Designing an antibody against a BON domain protein

How does an antibody grip a surface where charged side chains sit right beside exposed aromatic rings? Charges need partners to make up for lost water, while rings favor close, nonpolar cover. This site on a BON domain-containing protein from Tevenvirinae posed both problems at once.

The target sequence was: MSIANELIKVLNEAKVNQLEVNLQEVSDGIKVTISGDYAGATERVCDSLEEVVSCIKRDIYAYGII

The starting antibody Fv was: VH: QVQLQESGGDLVKPGGSLRLSCAASGFTFSDAIMNWVRQAPGKGLEWLSSITPYNGRTNYADSVKGRFTISRDNAKNSLYLQMNSLRAEDTAVYYCARDLPTRFSAGDFDYWGQGTLVTVSS VL: QSALTQPPSASGSPGQSVTISCTGTSSDVGGLHFASWYQQHPGKAPKLMIYEKSKRPSGVPDRFSGSKSGNTASLTVSGLQAEDEADYFCSSTTFDLKLVFGGGTKLTVL

The two are predicted to dock like this:
């Protein structure tokens, strides 16, 4: 599965789990912002789409509702 | 100060069962992802299982899936590992470990117990 | 069986620097997204030295440093001291959130 397809999958999974995800290109990478009812807002600058996917999956595991 | 203490390691026969416990103190146990890791004598580390604090989600290494069950009791600050259908290759020191309490931490274990020895032998 | 490959041993003299490598061997861990390093002395539990590629937990001296390039994470121990003699394990998480450890590297201080 391509990394683009994996990213789409985890963004959909985050939404189903009531996690808000925002991705923003910044000068030194990709800023990932995630928030939800059990998890306060947080952000991290990632070096790659693979890292972005991993960050989202971890928060779904830890804080997802399903 | 953070403390984790495993107990329940014993000598058991193949096919037997054993329940390990891990008593936690010095941190908010109910907010922590908890893990079991084992180390066979003279060998490397093998992650076995994790459990989340809020939703009780679990994950398992393929080597133990279906035989081992991780659980937690937040009221007792305790983590458990139920081990069934034990095999000689399950012989190891078993550690409980706390996942680092930061966002996006992916299996980074900042505190470990001292370990409890499980021996599976006829 | 490990998807992370480490050299079985490394050595250096007191005051020197040593670098231990950790290379991913599958697509699930090849990026080393959350590469971490553990130190283990004989008979003791492992101690987290580096997480998220290059971050040090509180209390870990800054002579321990981590980095990542492509599918390879590196732990560098500078200013080697006798107490640095130990086993070192790298770890990473797969996309299905399973943790894998490297086979370990025995560091000897000569």
């Amino acid at each position: 599965m391509s990394i683009a397809n994996e990213l789409i999958k985890v963004l959909n999974e985050a939404k189903v789990n009531q996690l808000e995800v925002n991705l923003q290109e910044v000068s030194d990478g990709i800023k990932v912002t995630i928030s939800g009812d059990y998890a306060g807002a947080t952000e991290r600058v990632c070096d790659s789409l693979e890292e972005v996917v991993s960050c989202i999956k971890r928060d779904i595991y830890a804080y997802g509702i399903i | 100060q953070v403390q984790l203490q495993e107990s329940g390691g014993d000598l058991v026969k193949p096919g037997g069962s054993l329940r390990l416990s891990c008593a936690a103190s010095g941190f908010t146990f109910s907010d922590a992802i908890m893990n079991w890791v084992r180390q066979a004598p003279g060998k490397g580390l093998e992650w076995l299982s994790s459990i989340t604090p809020y939703n009780g989600r679990t994950n398992y290494a393929d080597s133990v899936k279906g035989r081992f069950t991780i659980s937690r009791d937040n009221a007792k600050n305790s983590l458990y590992l139920q081990m069934n259908s034990l095999r000689a290759e399950d012989t190891a020191v078993y550690y409980c470990a706390r996942d680092l309490p930061t966002r996006f931490s992916a299996g980074d274990f900042d505190y470990w117990g001292q370990g409890t020895l499980v021996t599976v032998s006829s | 069986q490990s998807a992370l490959t480490q050299p079985p041993s490394a050595s250096g003299s007191p005051g020197q620097s040593v670098t231990i490598s950790c290379t991913g061997t599958s697509s699930d861990v090849g990026g080393l997204h959350f590469a971490s390093w553990y130190q283990q002395h004989p008979g003791k539990a492992p101690k987290l030295m580096i997480y998220e590629k290059s971050k040090r937990p509180s209390g870990v001296p800054d002579r321990f440093s981590g980095s990542k390039s492509g599918n390879t994470a590196s732990l560098t121990v500078s200013g080697l001291q006798a107490e640095d003699e130990a086993d070192y394990f790298c770890s990473s998480t797969t996309f299905d959130l399973k943790l894998v450890f490297g086979g370990g590297t025995k560091l000897t201080v000569l």

Residues are numbered sequentially along each chain, not by an antibody convention. All structures and outcomes here were computed, and none was tested experimentally.

At the start, the heavy-chain CDR-H2 loop lay against target Tyr61 and Tyr63, CDR-H3 reached target Arg58, and the light chain formed salt bridges with target Arg44, Asp47 and Glu51. Each candidate was made from the best design so far, called the baseline.

1. Heavy-chain Asn55→His was predicted to keep affinity at baseline. The histidine preserved this CDR-H2 position's hydrogen bond to the backbone of target Gly64 and added packing against target Ile65. Either polar side chain apparently served, and the mutation was not kept.

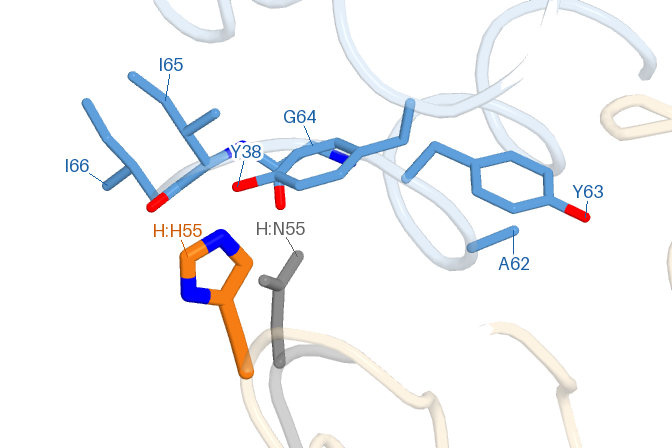
Heavy-chain Asn55→His near target Gly64 and Ile65, with the old side chain gray, the new one orange and target residues blue. In every panel, a dashed line is a polar contact in that particular model; the text follows the consensus of the predictions, so the two can differ.

2. Heavy-chain Asp99→Gly and Ala106→Trp, both in CDR-H3, left the antibody about as potent a binder as the baseline in the predictions. Glycine gave up a salt bridge to target Arg58, while tryptophan reached target Tyr61 and Ala62, and the pose shifted. Gain and loss may have cancelled. Neither mutation was retained.

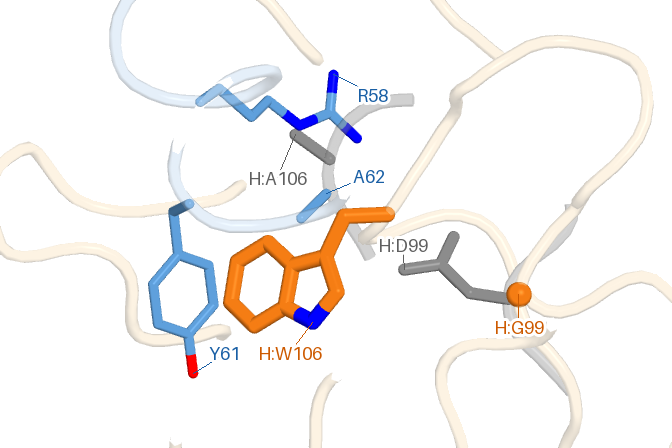
Heavy-chain Asp99→Gly and Ala106→Trp near target Arg58, Tyr61 and Ala62, with the old antibody laid onto the new pose.

3. Benchmarked against the baseline, the candidate with heavy-chain Thr52→Asn and Thr58→Asp ranked lower for predicted binding. In CDR-H2, Thr52 had rested against target Tyr61, which asparagine only grazed, and position 58 lost its faint contact with that ring. Heavy-chain Asn59 also stopped packing there. Looser cover of the tyrosine was a plausible cause, and the pair was dropped.

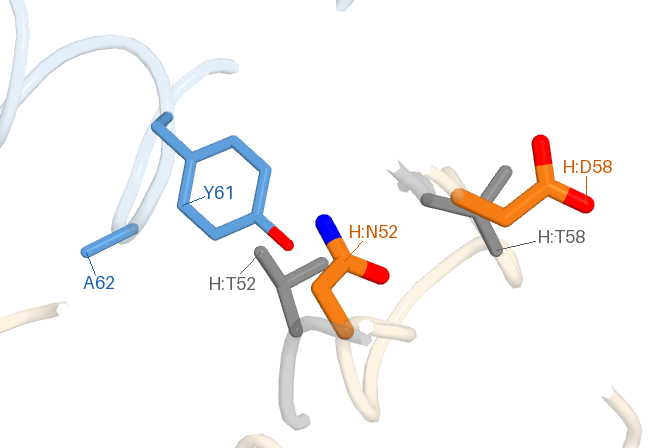
Heavy-chain Thr52→Asn and Thr58→Asp beside target Tyr61 and Ala62.

4. Heavy-chain Gly107→Phe raised predicted affinity above the baseline. This CDR-H3 glycine had scarcely reached target Arg58, whereas phenylalanine packed against both Arg58 and Tyr61. An aromatic ring can lie against arginine's flat charged group as well as another ring, so it probably filled useful space. Heavy-chain Pro101 also gained contacts with target Arg58, Ala62 and Tyr63, although heavy-chain Tyr54 and Arg103 lost some of theirs. This became the baseline.

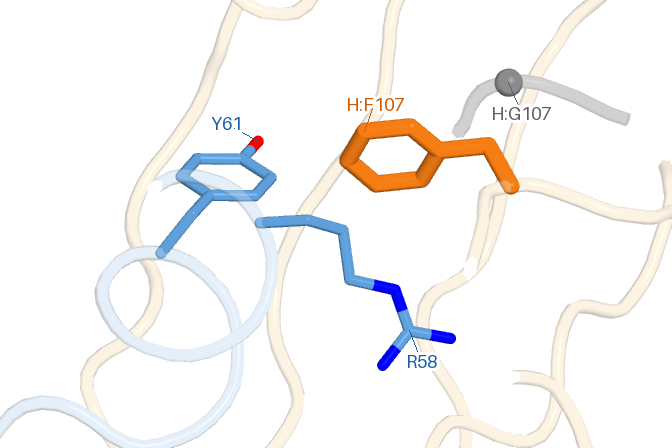
Heavy-chain Gly107→Phe with target Arg58 and Tyr61.

5. Heavy-chain Arg57→Asn with light-chain Leu32→Tyr was expected to make the antibody a less potent binder than the baseline. The shorter asparagine in CDR-H2 still met target Tyr61, but lost arginine's hydrogen bonds to the backbone of target Ile60 and Ile66 and its packing on Gly64. Light-chain position 32 had no lasting contact in either form, so lost reach seemed the likelier explanation, though it was not isolated. Both were discarded.

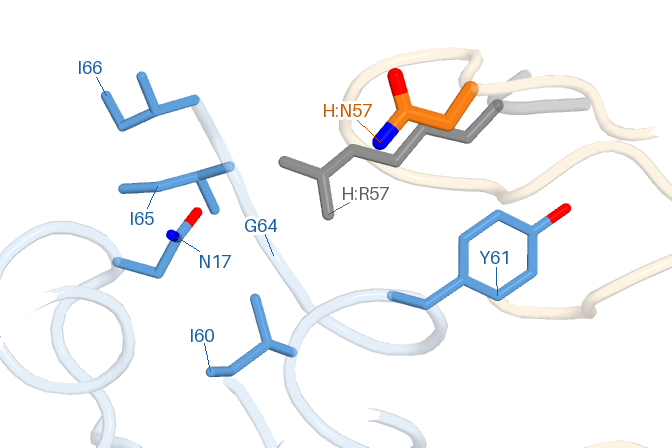
Heavy-chain Arg57→Asn near target Ile60, Tyr61, Gly64 and Ile66.

6. The candidate carrying heavy-chain Thr52→Ser and light-chain Gly30→Glu ranked higher than the baseline for predicted binding. Serine stayed against target Tyr61 but let go of Ala62, while heavy-chain Ile33 and Ser50 settled onto that tyrosine and heavy-chain Pro53 onto the alanine. Removing a methyl group may have let these neighbors close in. The CDR-L1 glutamate made no stable contact, but its contribution could not be separated. Both were carried forward.

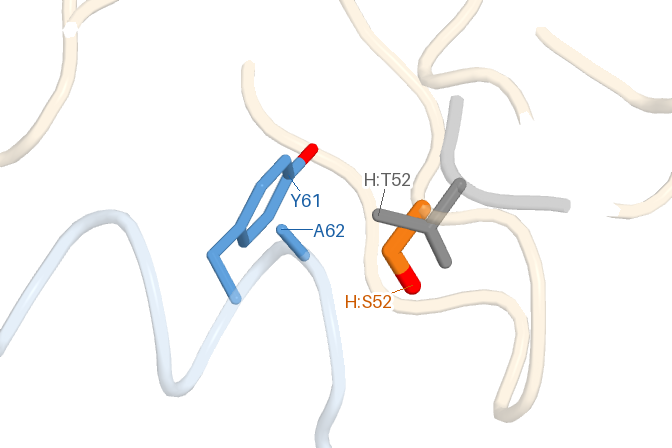
Heavy-chain Thr52→Ser beside target Tyr61 and Ala62.

7. Light-chain Phe95→Arg held computed affinity at about baseline. This CDR-L3 position traded packing on target Val53 for a salt bridge with target Glu6, keeping its backbone hydrogen bond to target Lys57. The new positive charge also sat near that lysine, and repulsion may have offset the gain. Phenylalanine stayed.

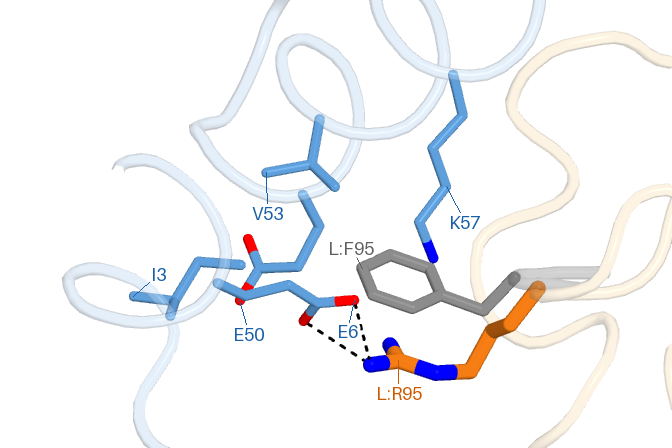
Light-chain Phe95→Arg among target Glu6, Val53 and Lys57.

8. Heavy-chain Tyr54→Phe was predicted to render the antibody less potent at binding than the baseline. The CDR-H2 tyrosine had touched both target Tyr38 and Tyr63, but phenylalanine met only Tyr63. The two differ by just a hydroxyl, which presumably supplied the reach or polarity needed to engage Tyr38. Tyrosine was kept.

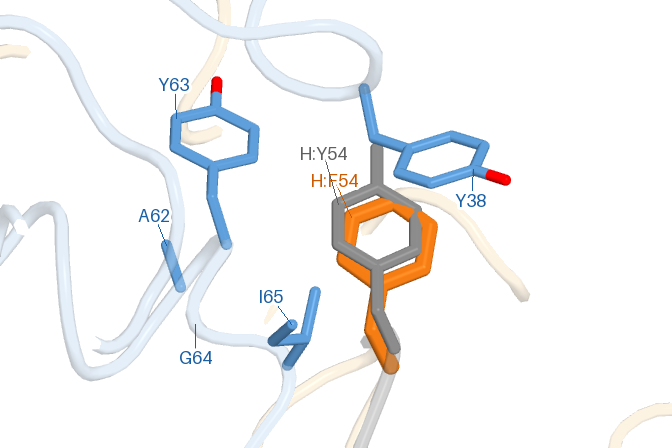
Heavy-chain Tyr54→Phe with target Tyr38 and Tyr63.

9. Set against the baseline, heavy-chain Asp31→Tyr with Tyr54→Glu ranked lower for modelled binding. Glutamate lost the packing on target Tyr38 and Tyr63 and merely brushed Gly64, while position 31 in CDR-H1 held no steady contact before or after. This again suggested that the aromatic patch preferred tyrosine at position 54. The baseline stood.

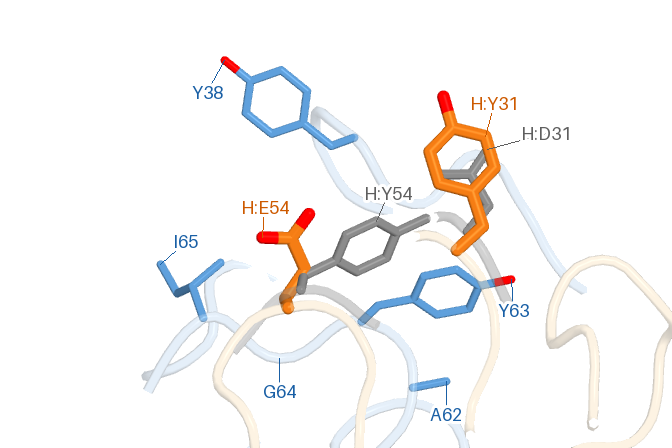
Heavy-chain Asp31→Tyr and Tyr54→Glu, shown with target Tyr38, Tyr63 and Gly64.

10. Heavy-chain Pro53→Ile with light-chain Lys53→His lowered predicted affinity from the baseline. Isoleucine leaned on target Tyr63 instead of Ala62. In CDR-L2, lysine's salt bridges to target Asp47 and Glu51 gave way to a hydrogen bond and packing with Glu51 alone, and heavy-chain Arg57 lost a salt bridge to target Glu13. A mostly neutral histidine probably suited the acidic patch less, though removing proline could also have disturbed CDR-H2. Neither was kept.

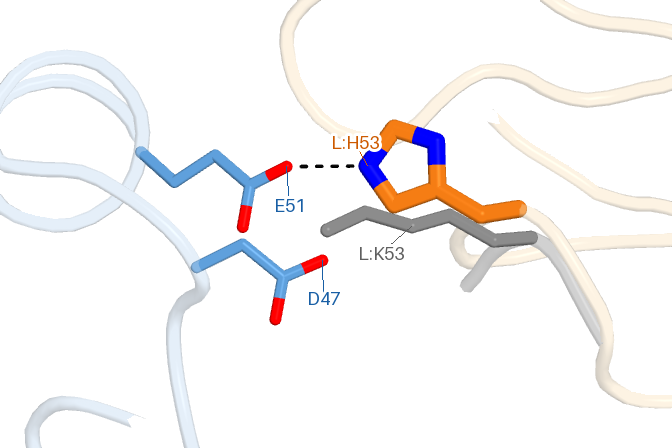
Light-chain Lys53→His beside target Asp47 and Glu51.

11. Heavy-chain Thr58→Leu with light-chain Leu97→Gln was expected to make the antibody a far less potent binder than the baseline. Leu97 in CDR-L3 had spanned target Lys57, Arg58 and Tyr61, and the polar glutamine lost Arg58. Heavy-chain position 58 lost its glancing contact, the pose shifted, and heavy-chain Ile33 and Ser50 no longer packed against target Tyr61. That wider disruption may explain the size of the drop. The pair was rejected.

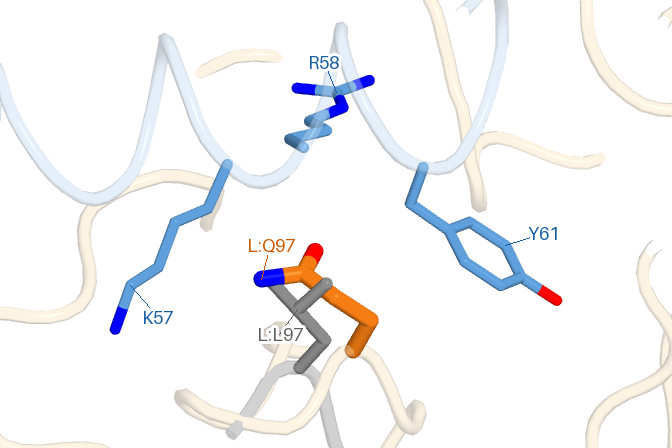
Light-chain Leu97→Gln with target Lys57, Arg58 and Tyr61.

12. The heavy-chain Ser105→Trp candidate ranked about level with the baseline for predicted binding. The CDR-H3 serine had only skimmed target Arg44 and Arg58, whereas tryptophan lay against Arg44. The extra contact brought no clear benefit, for reasons the structure did not reveal, and serine remained.

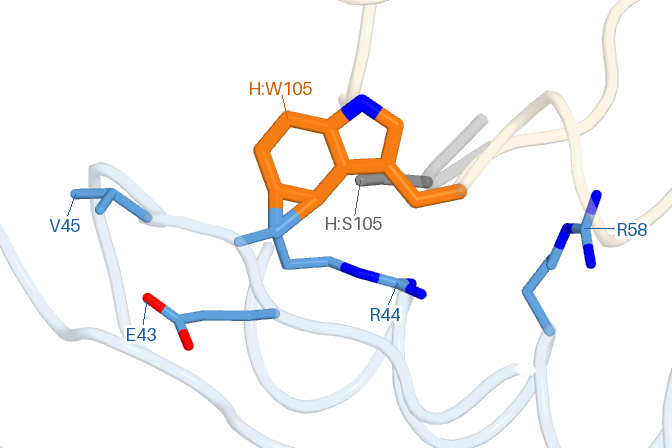
Heavy-chain Ser105→Trp near target Arg44 and Arg58.

13. Light-chain Leu97→Met took computed affinity below the baseline. Methionine still touched target Lys57 and Arg58 but lost Tyr61. With this position changed alone, hydrophobicity appeared insufficient, and leucine's branched shape probably mattered for covering the whole patch. Leucine stayed.

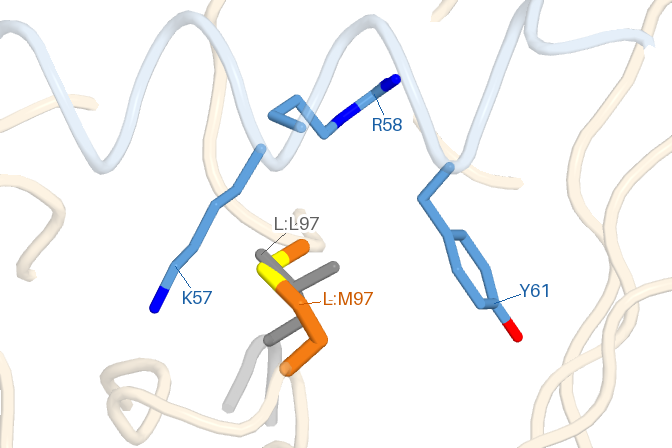
Light-chain Leu97→Met with target Lys57, Arg58 and Tyr61.

14. Heavy-chain Asn59→Met with light-chain Phe34→Asn was predicted to yield a more potent binder than the baseline. Methionine in CDR-H2 packed against target Tyr61, which Asn59 had hardly reached. In CDR-L1, position 34 exchanged contacts with target Glu51 and Cys55 for one with Arg58, although heavy-chain Ala106 lost its backbone hydrogen bond to that arginine. Fuller enclosure of the tyrosine, the arginine or both may have been responsible. The pair entered the baseline.

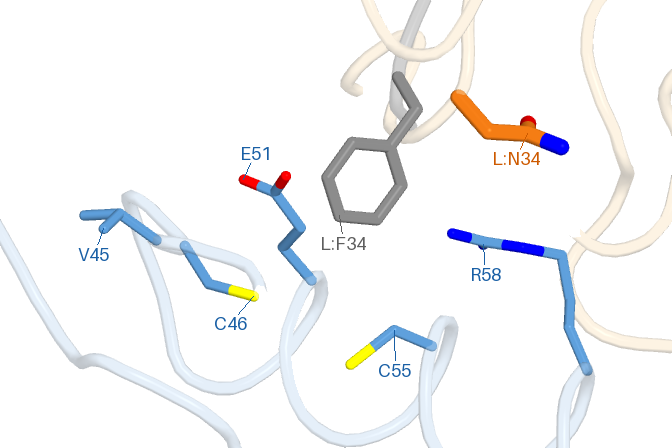
Light-chain Phe34→Asn among target Glu51, Cys55 and Arg58.

15. Compared with the baseline, heavy-chain Met59→Val with light-chain Leu97→Ala ranked far lower for predicted binding. Valine still met target Tyr61, but the small alanine kept only target Lys57, losing Arg58 and Tyr61. The pose shifted, giving CDR-H2 new backbone hydrogen bonds while heavy-chain Ile33 and Pro53 lost packing. A gap at position 97 would fit the earlier results, though valine may have shared the blame. Neither was adopted.

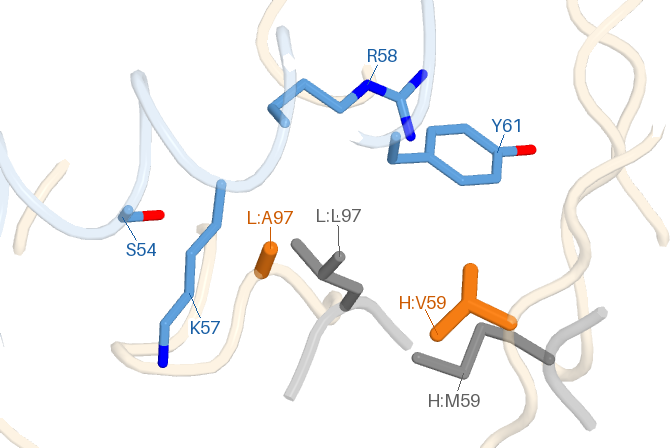
Heavy-chain Met59→Val and light-chain Leu97→Ala near target Lys57, Arg58 and Tyr61.

The best design overall was candidate 14, which ranked far above the start for predicted binding. It carried heavy-chain Thr52→Ser, Asn59→Met and Gly107→Phe, with light-chain Gly30→Glu and Phe34→Asn.

Its sequence was: VH: QVQLQESGGDLVKPGGSLRLSCAASGFTFSDAIMNWVRQAPGKGLEWLSSISPYNGRTMYADSVKGRFTISRDNAKNSLYLQMNSLRAEDTAVYYCARDLPTRFSAFDFDYWGQGTLVTVSS VL: QSALTQPPSASGSPGQSVTISCTGTSSDVEGLHNASWYQQHPGKAPKLMIYEKSKRPSGVPDRFSGSKSGNTASLTVSGLQAEDEADYFCSSTTFDLKLVFGGGTKLTVL

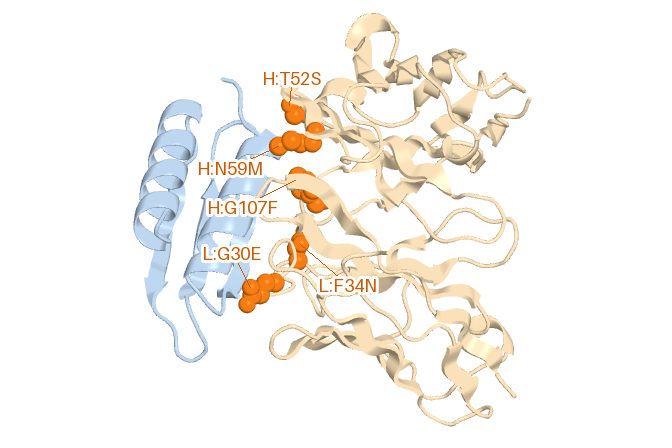
The final complex, with the target pale blue, the antibody pale orange and side chains that differ from the start as orange spheres.

Above all, the predictions favored a binder that enclosed target Arg58 and Tyr61. The clearest evidence was for an aromatic ring at heavy-chain 107 and leucine at light-chain 97, each touching both. A small serine at heavy-chain 52, a flexible methionine at heavy-chain 59 and asparagine at light-chain 34 lined the same patch, though each was tested only as part of a pair.

Around that center, the predictions favored tyrosine at heavy-chain 54 to span target Tyr38 and Tyr63. Paired mutations also pointed to keeping a long arginine at heavy-chain 57 and a positive lysine at light-chain 53, the latter facing target Asp47 and Glu51. Extra bulk at heavy-chain 55 or 105 offered no clear gain. The changes to avoid were shrinking, reshaping or adding polarity to light-chain Leu97, removing the hydroxyl or ring of heavy-chain Tyr54, and loosening the packing around target Tyr61.